The target was the DUF551 domain-containing protein from Cronobacter sakazakii.

Target sequence: MEWIKCSERMPPDETPVLVNFNGEPRIGEIRWDHPTNEESYQSFRYWDCPYNDGQSWEVFDITHWMPLPAMPAE

Starting antibody Fv, with heavy (HC) and light (LC) chains each numbered sequentially: VH: QVQLKESGPGLVAPSQSLSITCTVSGFSLTDKAVHWVRQPPGKGLEWLGVIYINGDTDYNSALMSRLSINRDNSKSQVFLKLNSLQTDDTAIYYCARFSAGPRVFKAYWGQGTLVTVSA VL: DIQMTQSPASLSASVGETVTITCRASENIYFEVAWYQHKQGKSPQLLVYNANILAEGVPSRFSGSGSGTQFSLKINSLQPEDFGSYYCQHYNTIPLTFGGGTKLEIK

Backbone model:
């Protein structure tokens, strides 16, 4: 399995993947933050950490990602 | 308070190398990427490259054979090196931080440093 | 790489007039565009981000619009301090390329 460069191809939205954060693997997903204000609609892209509420990263803080490995055969 | 400041040589001869130092404060180089941008006289802004929080780099493809970006995290310094200088490398050079995250985009620029490439 | 095609390259206008500057992206960049004012001897100053959100401290006579591949910066009621150069920049992916710029001069 090889790391994929974010500048070449981003993962699908809202899909948990492995990310390389400062040399340590983490679980992250690229998401669009949509304000709830119905008077305007603006979208902001960021990395979300699904295991740590409130943890996020800026788009360019993550340089590489990899799909999660398949579950082991049983 | 986020600040960036460039320090460069001013005047450099053609065929030599350019070295510029960007000193940052108010943030850590392991937390935010730093970009380089230049503006030749009478021309527009040109993105040069980035050094990411993990130390990886990406470069403007037109310059990548001559350009390198390095850093010293303990000194809060980022270094731009451009080899084999030509007179059209004359420009104001900026370091910048571009932060794009949830509900925010922020841009912080240094004051710029003029580098003149002349015999 | 995503190219930003900015027009016009130069523009002459009088104080009190309204002007519009446009940028076209070669690919969909959603709302991920910033606009800057750049005066000689100064660093670029952020005016608008995410296509239509004014940066802090920017006068309300500035406004941005657009999405996808077509974007505009509008300056209502030009003031003497508005003359200078303007640039769009996308931040969808690396490299973060700029439009060619628009020099706004007093008529």
């Amino acid at each position: 399995m090889e790391w994929i460069k974010c500048s070449e191809r981003m993962p699908p939205d809202e899909t948990p993947v492995l990310v390389n954060f400062n040399g340590e693997p983490r679980i992250g997903e690229i998401r669009w933050d949509h304000p709830t204000n119905e008077e305007s609609y603006q979208s902001f892209r960021y990395w979300d950490c699904p295991y740590n509420d409130g943890q996020s990263w800026e788009v360019f803080d993550i340089t590489h990602w990899m799909p999660l490995p398949a579950m082991p055969a049983e | 308070q986020v600040q960036l400041k460039e320090s460069g040589p001013g005047l450099v001869a053609p065929s030599q190398s350019l070295s510029i130092t960007c000193t940052v404060s108010g943030f850590s180089l392991t937390d935010k990427a730093v970009h380089w941008v230049r503006q030749p006289p009478g021309k527009g802004l040109e993105w040069l490259g980035v050094i990411y929080i993990n130390g990886d780099t990406d470069y403007n493809s037109a310059l990548m054979s001559r350009l390198s970006i390095n850093r010293d995290n303990s000194k809060s310094q980022v270094f731009l090196k451009l080899n084999s200088l030509q007179t059209d490398d004359t420009a104001i050079y900026y370091c910048a931080r571009f932060s794009a995250g949830p509900r925010v985009f922020k841009a912080y620029w240094g004051q710029g440093t003029l580098v003149t490439v002349s015999a | 790489d995503i190219q930003m095609t900015q027009s016009p390259a130069s523009l002459s206008a009088s104080v009190g007039e309204t002007v519009t500057i446009t940028c076209r992206a070669s690919e969909n960049i959603y709302f991920e565009v910033a606009w800057y004012q750049h005066k000689q001897g100064k660093s670029p100053q952020l005016l608008v981000y995410n296509a239509n959100i004014l940066a802090e401290g920017v006068p309300s006579r500035f406004s941005g619009s657009g999405s996808g591949t077509q974007f505009s910066l509008k300056i209502n009621s030009l003031q003497p301090e508005d003359f200078g150069s303007y640039y769009c920049q996308h931040y969808n992916t690396i490299p973060l390329t700029f439009g060619g710029g628009t020099k706004l001069e007093i008529k």

All structures and binding effects described here were predicted by computation, and none is an experimental result.

Trial 1 made HC K32R in CDR-H1, where the lysine lay against target Glu58 and formed a salt bridge with it. The variant was predicted to bind more weakly. Arginine kept that bridge and added another to target Asp61, so the contacts did not explain the loss. The starting design was retained.

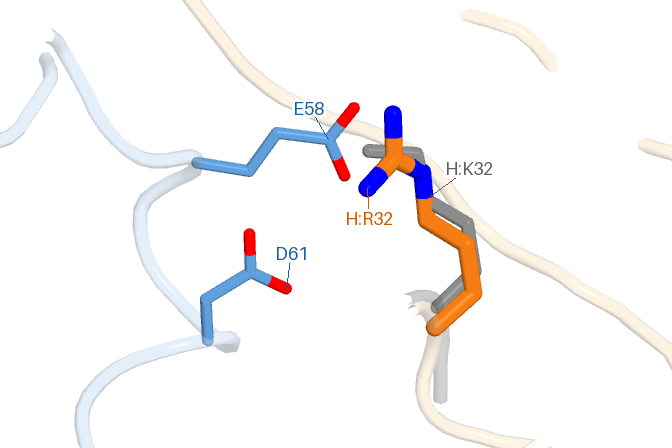
HC K32R near target Glu58 and Asp61, with the old side chain in gray, the new one in orange and target residues in blue. Dashes in these pictures mark polar contacts in a single prediction; the text counts only contacts that most of the models share.

Trial 2 tested HC P102A in CDR-H3, at a proline resting on target Asp33 and Tyr46. Predicted binding was about the same, and the mutation was not kept. Alanine still touched Tyr46, which suggested that neither the ring nor its contact with Asp33 was essential.

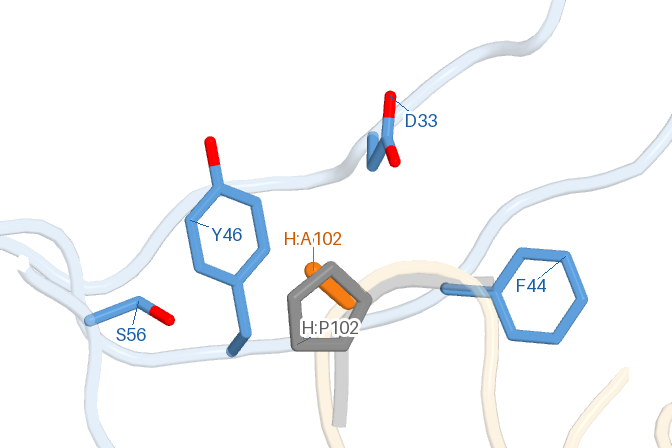
HC P102A with target Asp33, Phe44, Tyr46 and Ser56.

Trial 3 combined HC K32D/G101E with LC F31P. HC Lys32 paired with target Glu58, HC Gly101 grazed target Phe44, Arg45, Tyr46 and Glu58, and LC Phe31 brushed target Tyr41 and Ser43. This design was predicted to bind much more weakly and could not be placed reliably on the target. Two new carboxylates near Glu58 may have been repelled, and proline may have distorted CDR-L1, but these effects could not be separated.

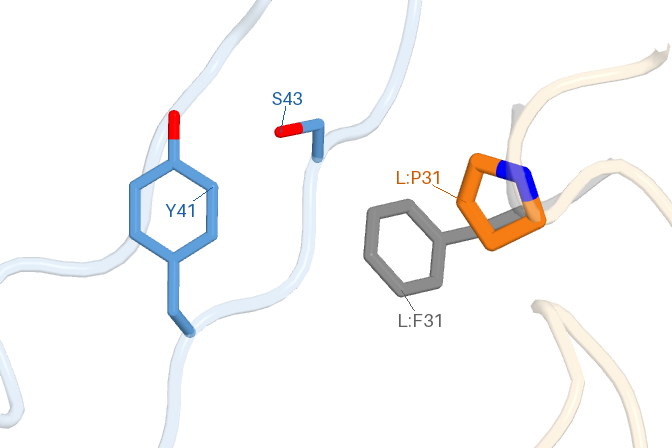
LC F31P, laid onto the earlier design's pose, with target Tyr41 and Ser43.

In trial 4, HC D56N was paired with LC N50I. The aspartate had only marginal contact with target Thr63 and His64, whereas the CDR-L2 asparagine hydrogen-bonded to the backbone of target Ser43 and lay against target Phe44. The pair was predicted to bind much more weakly, with no dependable model of the complex. An isoleucine side chain cannot make that hydrogen bond, a plausible cause, although the HC mutation may have contributed.

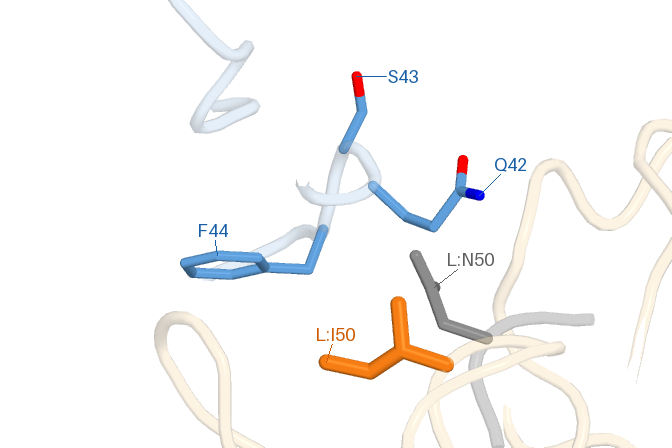
LC N50I with target Gln42, Ser43 and Phe44.

Trial 5 introduced HC A100V and LC N52A. HC Ala100 made a main-chain hydrogen bond with target Val59, and LC Asn52 hydrogen-bonded to target Gln42. The result was predicted to bind more tightly and became the best design so far. Valine preserved the main-chain bond while adding contact with target Val59 and Phe60. LC Ala52 and Ala51 settled against target Tyr41, whose backbone gained a hydrogen bond from LC Asn50. Better nonpolar packing at either site may have outweighed the loss of the Gln42 bond and of a salt bridge between HC Arg103 and target Asp33.

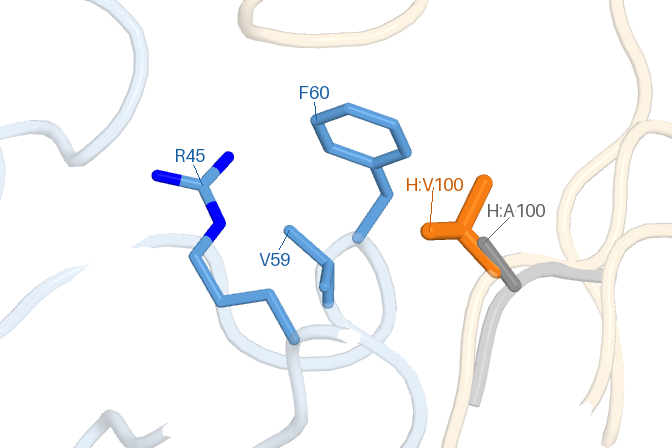
HC A100V with target Arg45, Val59 and Phe60.

Trial 6 applied HC V100A and LC Y49H/N50I to that design. HC Val100 contacted target Val59 and Phe60, both LC residues leaned on target Phe44, and LC Asn50 also bonded to the backbone of target Tyr41 and Ser43. The variant was predicted to bind much more weakly, and its position on the target was uncertain. Alanine at HC 100 had allowed a defined complex in the starting design, so suspicion fell on the LC mutations, particularly N50I, which was shared with trial 4.

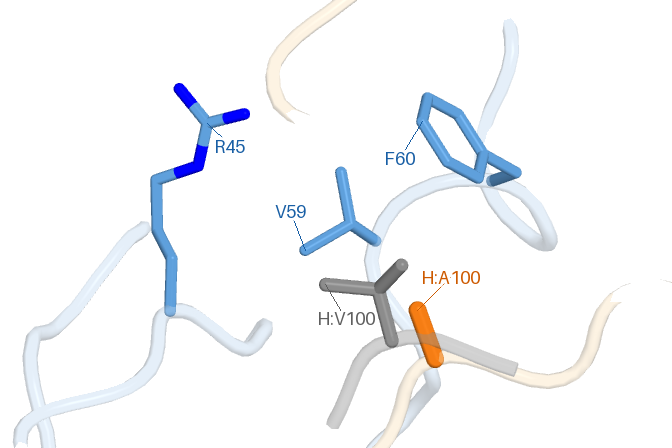
HC V100A with target Arg45, Val59 and Phe60.

Trial 7 was HC I53L, at a CDR-H2 residue touching target Phe21, Asn22 and Asp61. Predicted binding hardly changed, and isoleucine stayed. Leucine kept Asn22 and Asp61 but lost Phe21, so this site appeared to accept either branched shape.

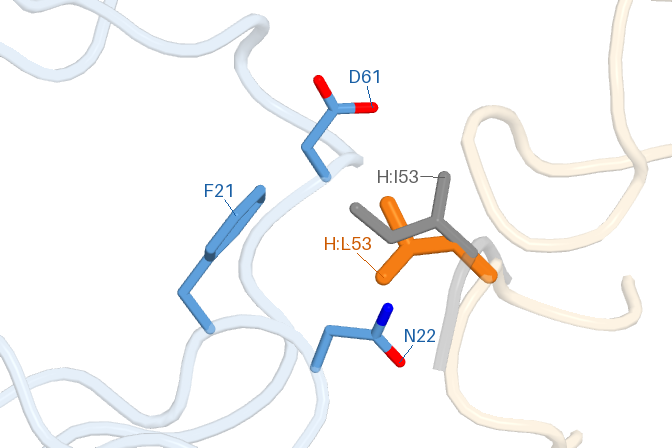
HC I53L with target Phe21, Asn22 and Asp61.

Trial 8 made LC T93L in CDR-L3, where threonine only skimmed target Cys6, Ser7 and Phe60. The mutant was predicted to bind more tightly and was carried forward. Leucine reached target Met10, and this contact between two nonpolar side chains probably helped, even as a hydrogen bond from the LC Gly66 backbone to target Tyr41 disappeared.

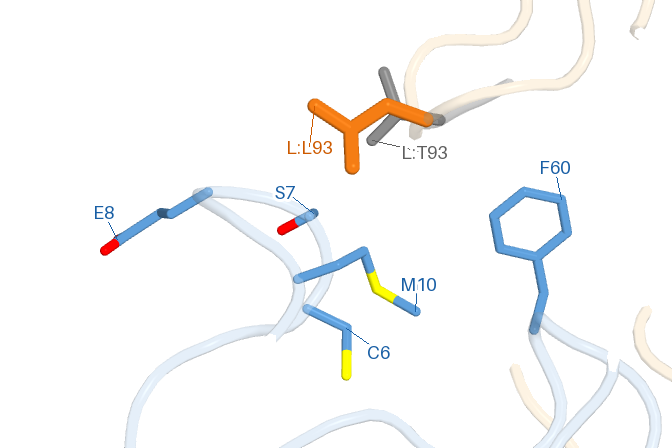
LC T93L with target Cys6, Ser7, Glu8, Met10 and Phe60.

Trial 9 joined HC G101A to LC L96G. The glycine sat loosely beside target Phe44, Arg45, Tyr46 and Glu58, while the leucine pressed on target Phe60. Together the mutations were predicted to make the antibody bind much more weakly. LC Gly96 had no lasting target contact, and HC Tyr52 also left Phe60. The hydrogen bonds from HC Ser99 to Glu58 and from HC Val100 to target Val59 were lost too. Removing leucine may have left a hollow beside Phe60, or the added methyl may have displaced CDR-H3.

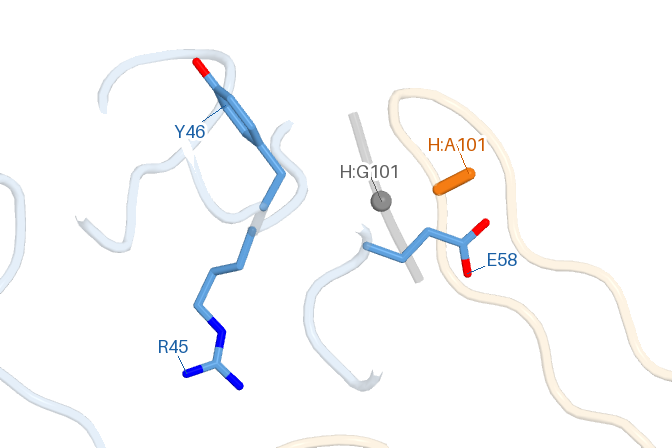
HC G101A with target Arg45, Tyr46 and Glu58.

Trial 10 tested HC Y52E/S99L/R103L. Tyr52 lay on target Phe60 and Thr63, Ser99 hydrogen-bonded to target Glu58, and Arg103 made a backbone hydrogen bond to target Asp33. The triple mutant was predicted to bind much more weakly and yielded no trustworthy binding geometry. Replacing an aromatic ring with a charge beside Phe60 was one possible cause, though no mutation was isolated.

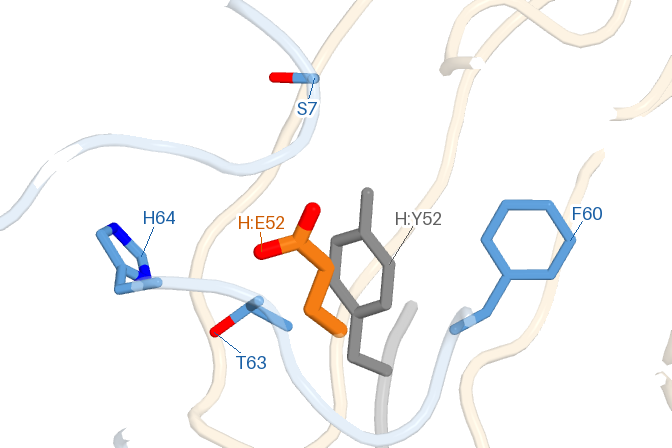
HC Y52E with target Ser7, Phe60, Thr63 and His64.

In trial 11, LC Y30E replaced a CDR-L1 tyrosine that rested on target Trp32. The prediction was essentially unchanged, so the mutation was set aside. Glutamate still lay against the tryptophan, implying that this contact did not require an aromatic partner.

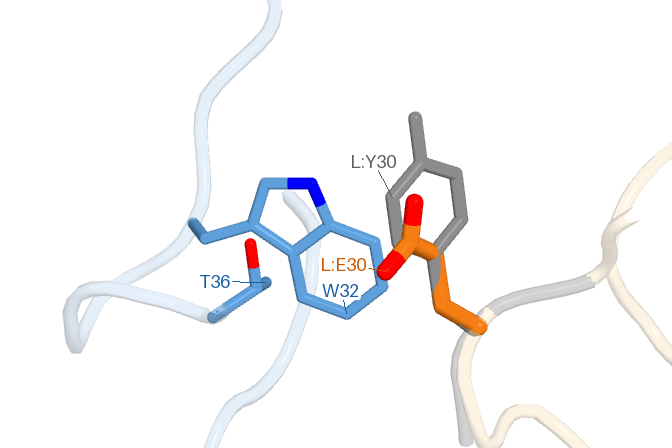
LC Y30E with target Trp32 and Thr36.

Trial 12 made HC D31R/R103V/F105I. Asp31 and Phe105 had slight contact with target Asp61 and Phe44, respectively, and the Arg103 backbone bonded to target Asp33. This combination was predicted to bind more weakly. HC Arg31 gained no salt bridge, Val103 merely grazed Phe44, and Ile105 made no consistent target contact. HC Ser99 and Val100 lost their hydrogen bonds to target Glu58 and Val59, suggesting that CDR-H3 had shifted.

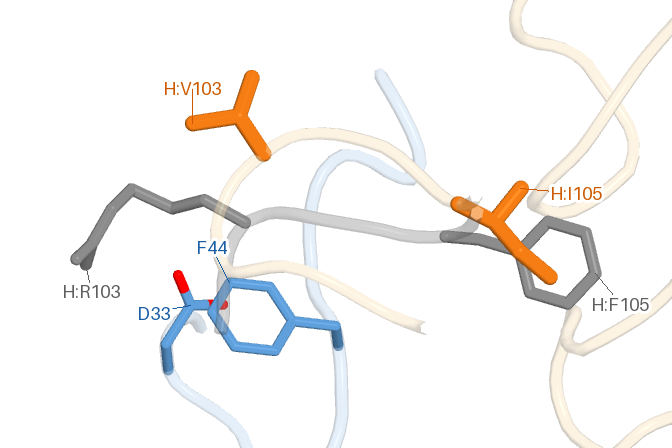
HC R103V/F105I with target Asp33 and Phe44.

Trial 13 combined HC I53L/S99I with LC Y30M. In the best design so far, HC Ile53 touched target Asp61, HC Ser99 bonded to target Glu58, and LC Tyr30 lay on target Trp32. The variant was predicted to bind about as tightly and was not adopted. HC Leu53 added contact with target Asn22, and LC Met30 with target Thr36. HC Ile99 touched Glu58 without a hydrogen bond, a loss perhaps offset by new salt bridges from HC Arg97 to Glu58 and HC Lys32 to Asp61.

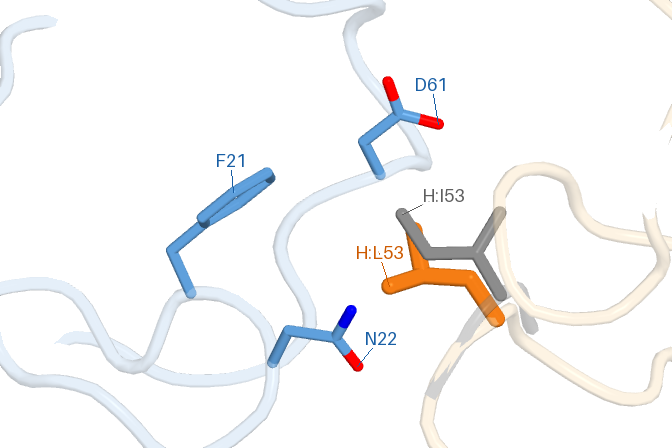
HC I53L with target Phe21, Asn22 and Asp61.

Trial 14, HC Y52Q/S99F, altered the tyrosine on target Phe60 and Thr63 and the serine bonded to target Glu58. It was predicted to bind much more weakly. Glutamine retained only Thr63, phenylalanine lay against Glu58, and HC Asp58 lost its salt bridge to target Lys5. Trial 13 had shed the same Phe60 contact and Glu58 hydrogen bond without penalty, so the missing ring at HC 52 or the greater bulk at HC 99 seemed a likelier explanation.

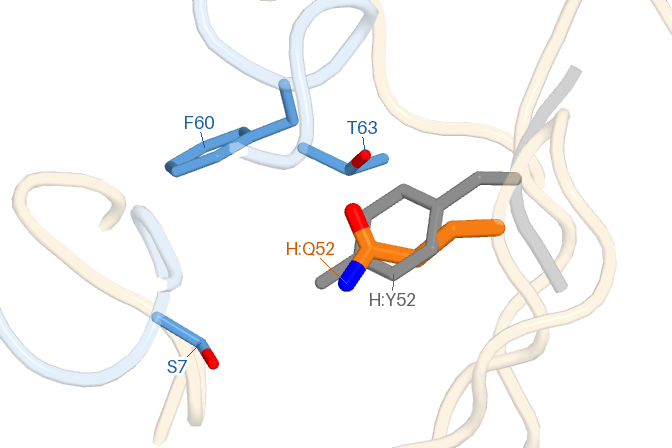
HC Y52Q with target Ser7, Phe60 and Thr63.

Trial 15 tested LC N50S alone, at the asparagine that bonded to the backbone of target Tyr41 and Ser43 and touched target Phe44. The mutant was predicted to bind more weakly. Serine kept only the Ser43 bond, and neighboring LC Ala51 lost contact with Tyr41. Along with the isoleucine variants, this suggested that the site needed both the polarity and the reach of an amide.

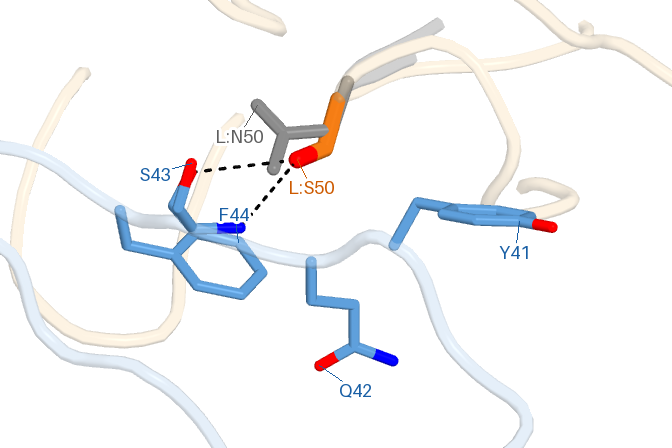
LC N50S with target Tyr41, Gln42, Ser43 and Phe44.

Trial 16 brought together HC A33L/R103T and LC F31H. HC Ala33 had no regular target contact, the HC Arg103 backbone bonded to target Asp33, and LC Phe31 by then lay on target Thr36, Ser40 and Tyr41. The design was predicted to bind more tightly and became the best design so far. HC Leu33 reached target Phe60 as HC Tyr52 lost contact with it, and HC Thr103 only brushed target Asp33 and Phe44. LC His31 nestled against target Trp32, Ser40, Tyr41 and Ser43 and hydrogen-bonded to the backbone of both serines. Either the new packing on Phe60 or a ring able to form hydrogen bonds could have driven the gain.

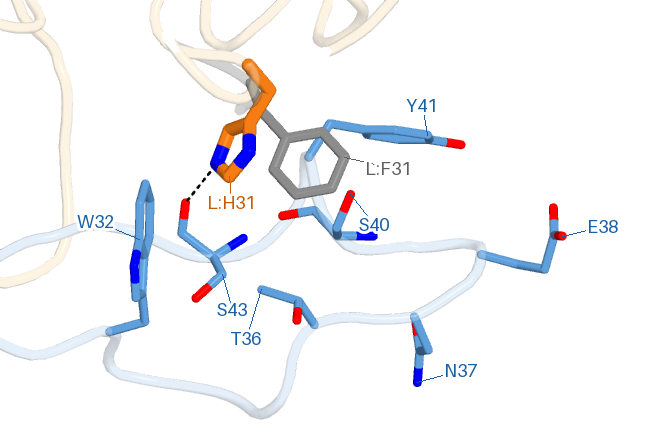
LC F31H with target Trp32, Thr36, Asn37, Glu38, Ser40, Tyr41 and Ser43.

Trial 17 made HC K32E/Y52F, at the lysine paired with target Glu58 and the tyrosine on target Thr63. The double mutant was predicted to bind more weakly. Phenylalanine kept the Thr63 contact, but glutamate put a negative charge beside Glu58, and the hydrogen bonds from HC Ser99 and Val100 to target Glu58 and Val59 vanished. Repulsion was the more likely cause, consistent with trial 3.

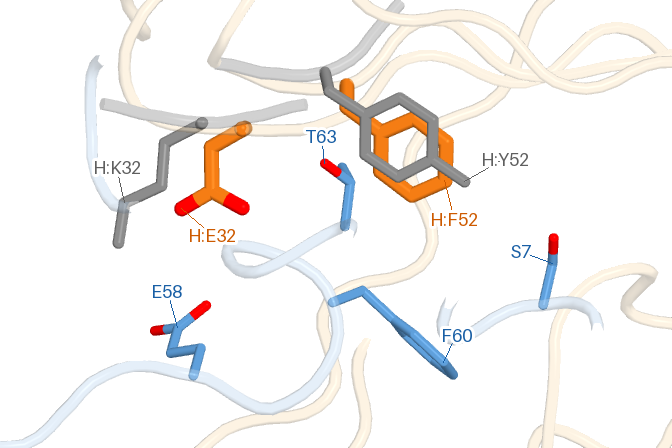
HC K32E/Y52F with target Ser7, Glu58, Phe60 and Thr63.

Trial 18, LC H31G, removed the ring that touched target Trp32, Ser40, Tyr41 and Ser43 and bonded to both serine backbones. The variant was predicted to bind more weakly. Glycine held no stable contact with the target, which supported a real contribution from histidine without showing how much of the gain in trial 16 it had supplied.

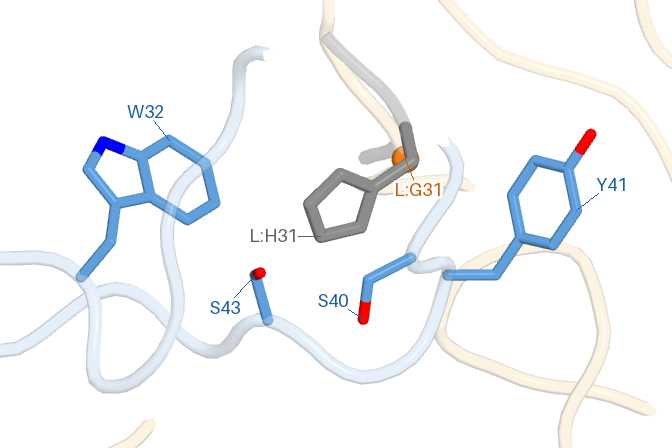
LC H31G with target Trp32, Ser40, Tyr41 and Ser43.

The best design overall came from trial 16 and carried HC A33L/A100V/R103T and LC F31H/N52A/T93L. It was predicted to bind much more tightly than the starting antibody, with a confidently modelled interface.

Final sequence: VH: QVQLKESGPGLVAPSQSLSITCTVSGFSLTDKLVHWVRQPPGKGLEWLGVIYINGDTDYNSALMSRLSINRDNSKSQVFLKLNSLQTDDTAIYYCARFSVGPTVFKAYWGQGTLVTVSA VL: DIQMTQSPASLSASVGETVTITCRASENIYHEVAWYQHKQGKSPQLLVYNAAILAEGVPSRFSGSGSGTQFSLKINSLQPEDFGSYYCQHYNLIPLTFGGGTKLEIK

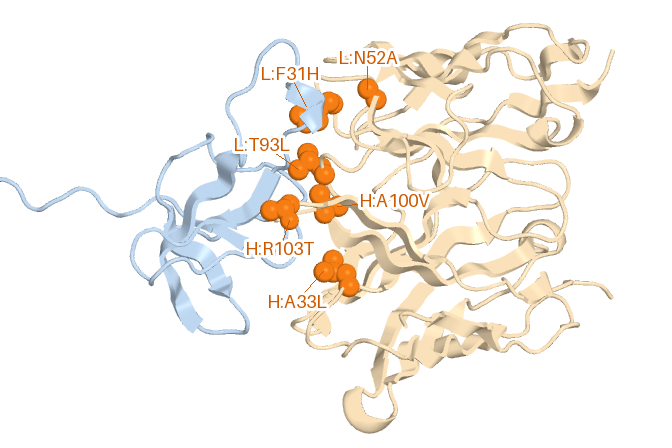
The final complex, with the target in pale blue, the antibody in pale orange and side chains that differ from the start as orange spheres.

The predictions favored a binder that held two main regions of the target. Around target Glu58, Val59 and Phe60, they favored nonpolar side chains at HC Leu33, HC Val100, LC Ile94 and LC Leu96, an intact main-chain bond from HC Val100 to Val59, and lysine at HC 32 opposite Glu58. Along target Ser40 to Phe44, they favored side chains able to hydrogen-bond to the backbone, namely LC His31 and Asn50, with LC Ala52 against Tyr41 and LC Tyr49 against Phe44. An aromatic residue at HC 52 by target Thr63 appeared useful, as did leucine at LC 93, although its contact with target Met10 did not persist in the final model. HC 53, HC 102 and LC 30 tolerated the substitutions tried.

The predictions disfavored arginine at HC 32 and shortening LC Asn50 or His31. On the less certain evidence of combined mutations, they also argued against acidic residues near target Glu58, isoleucine at LC 50, glutamate or glutamine at HC 52, phenylalanine at HC 99, and changes to HC Gly101 or LC Leu96.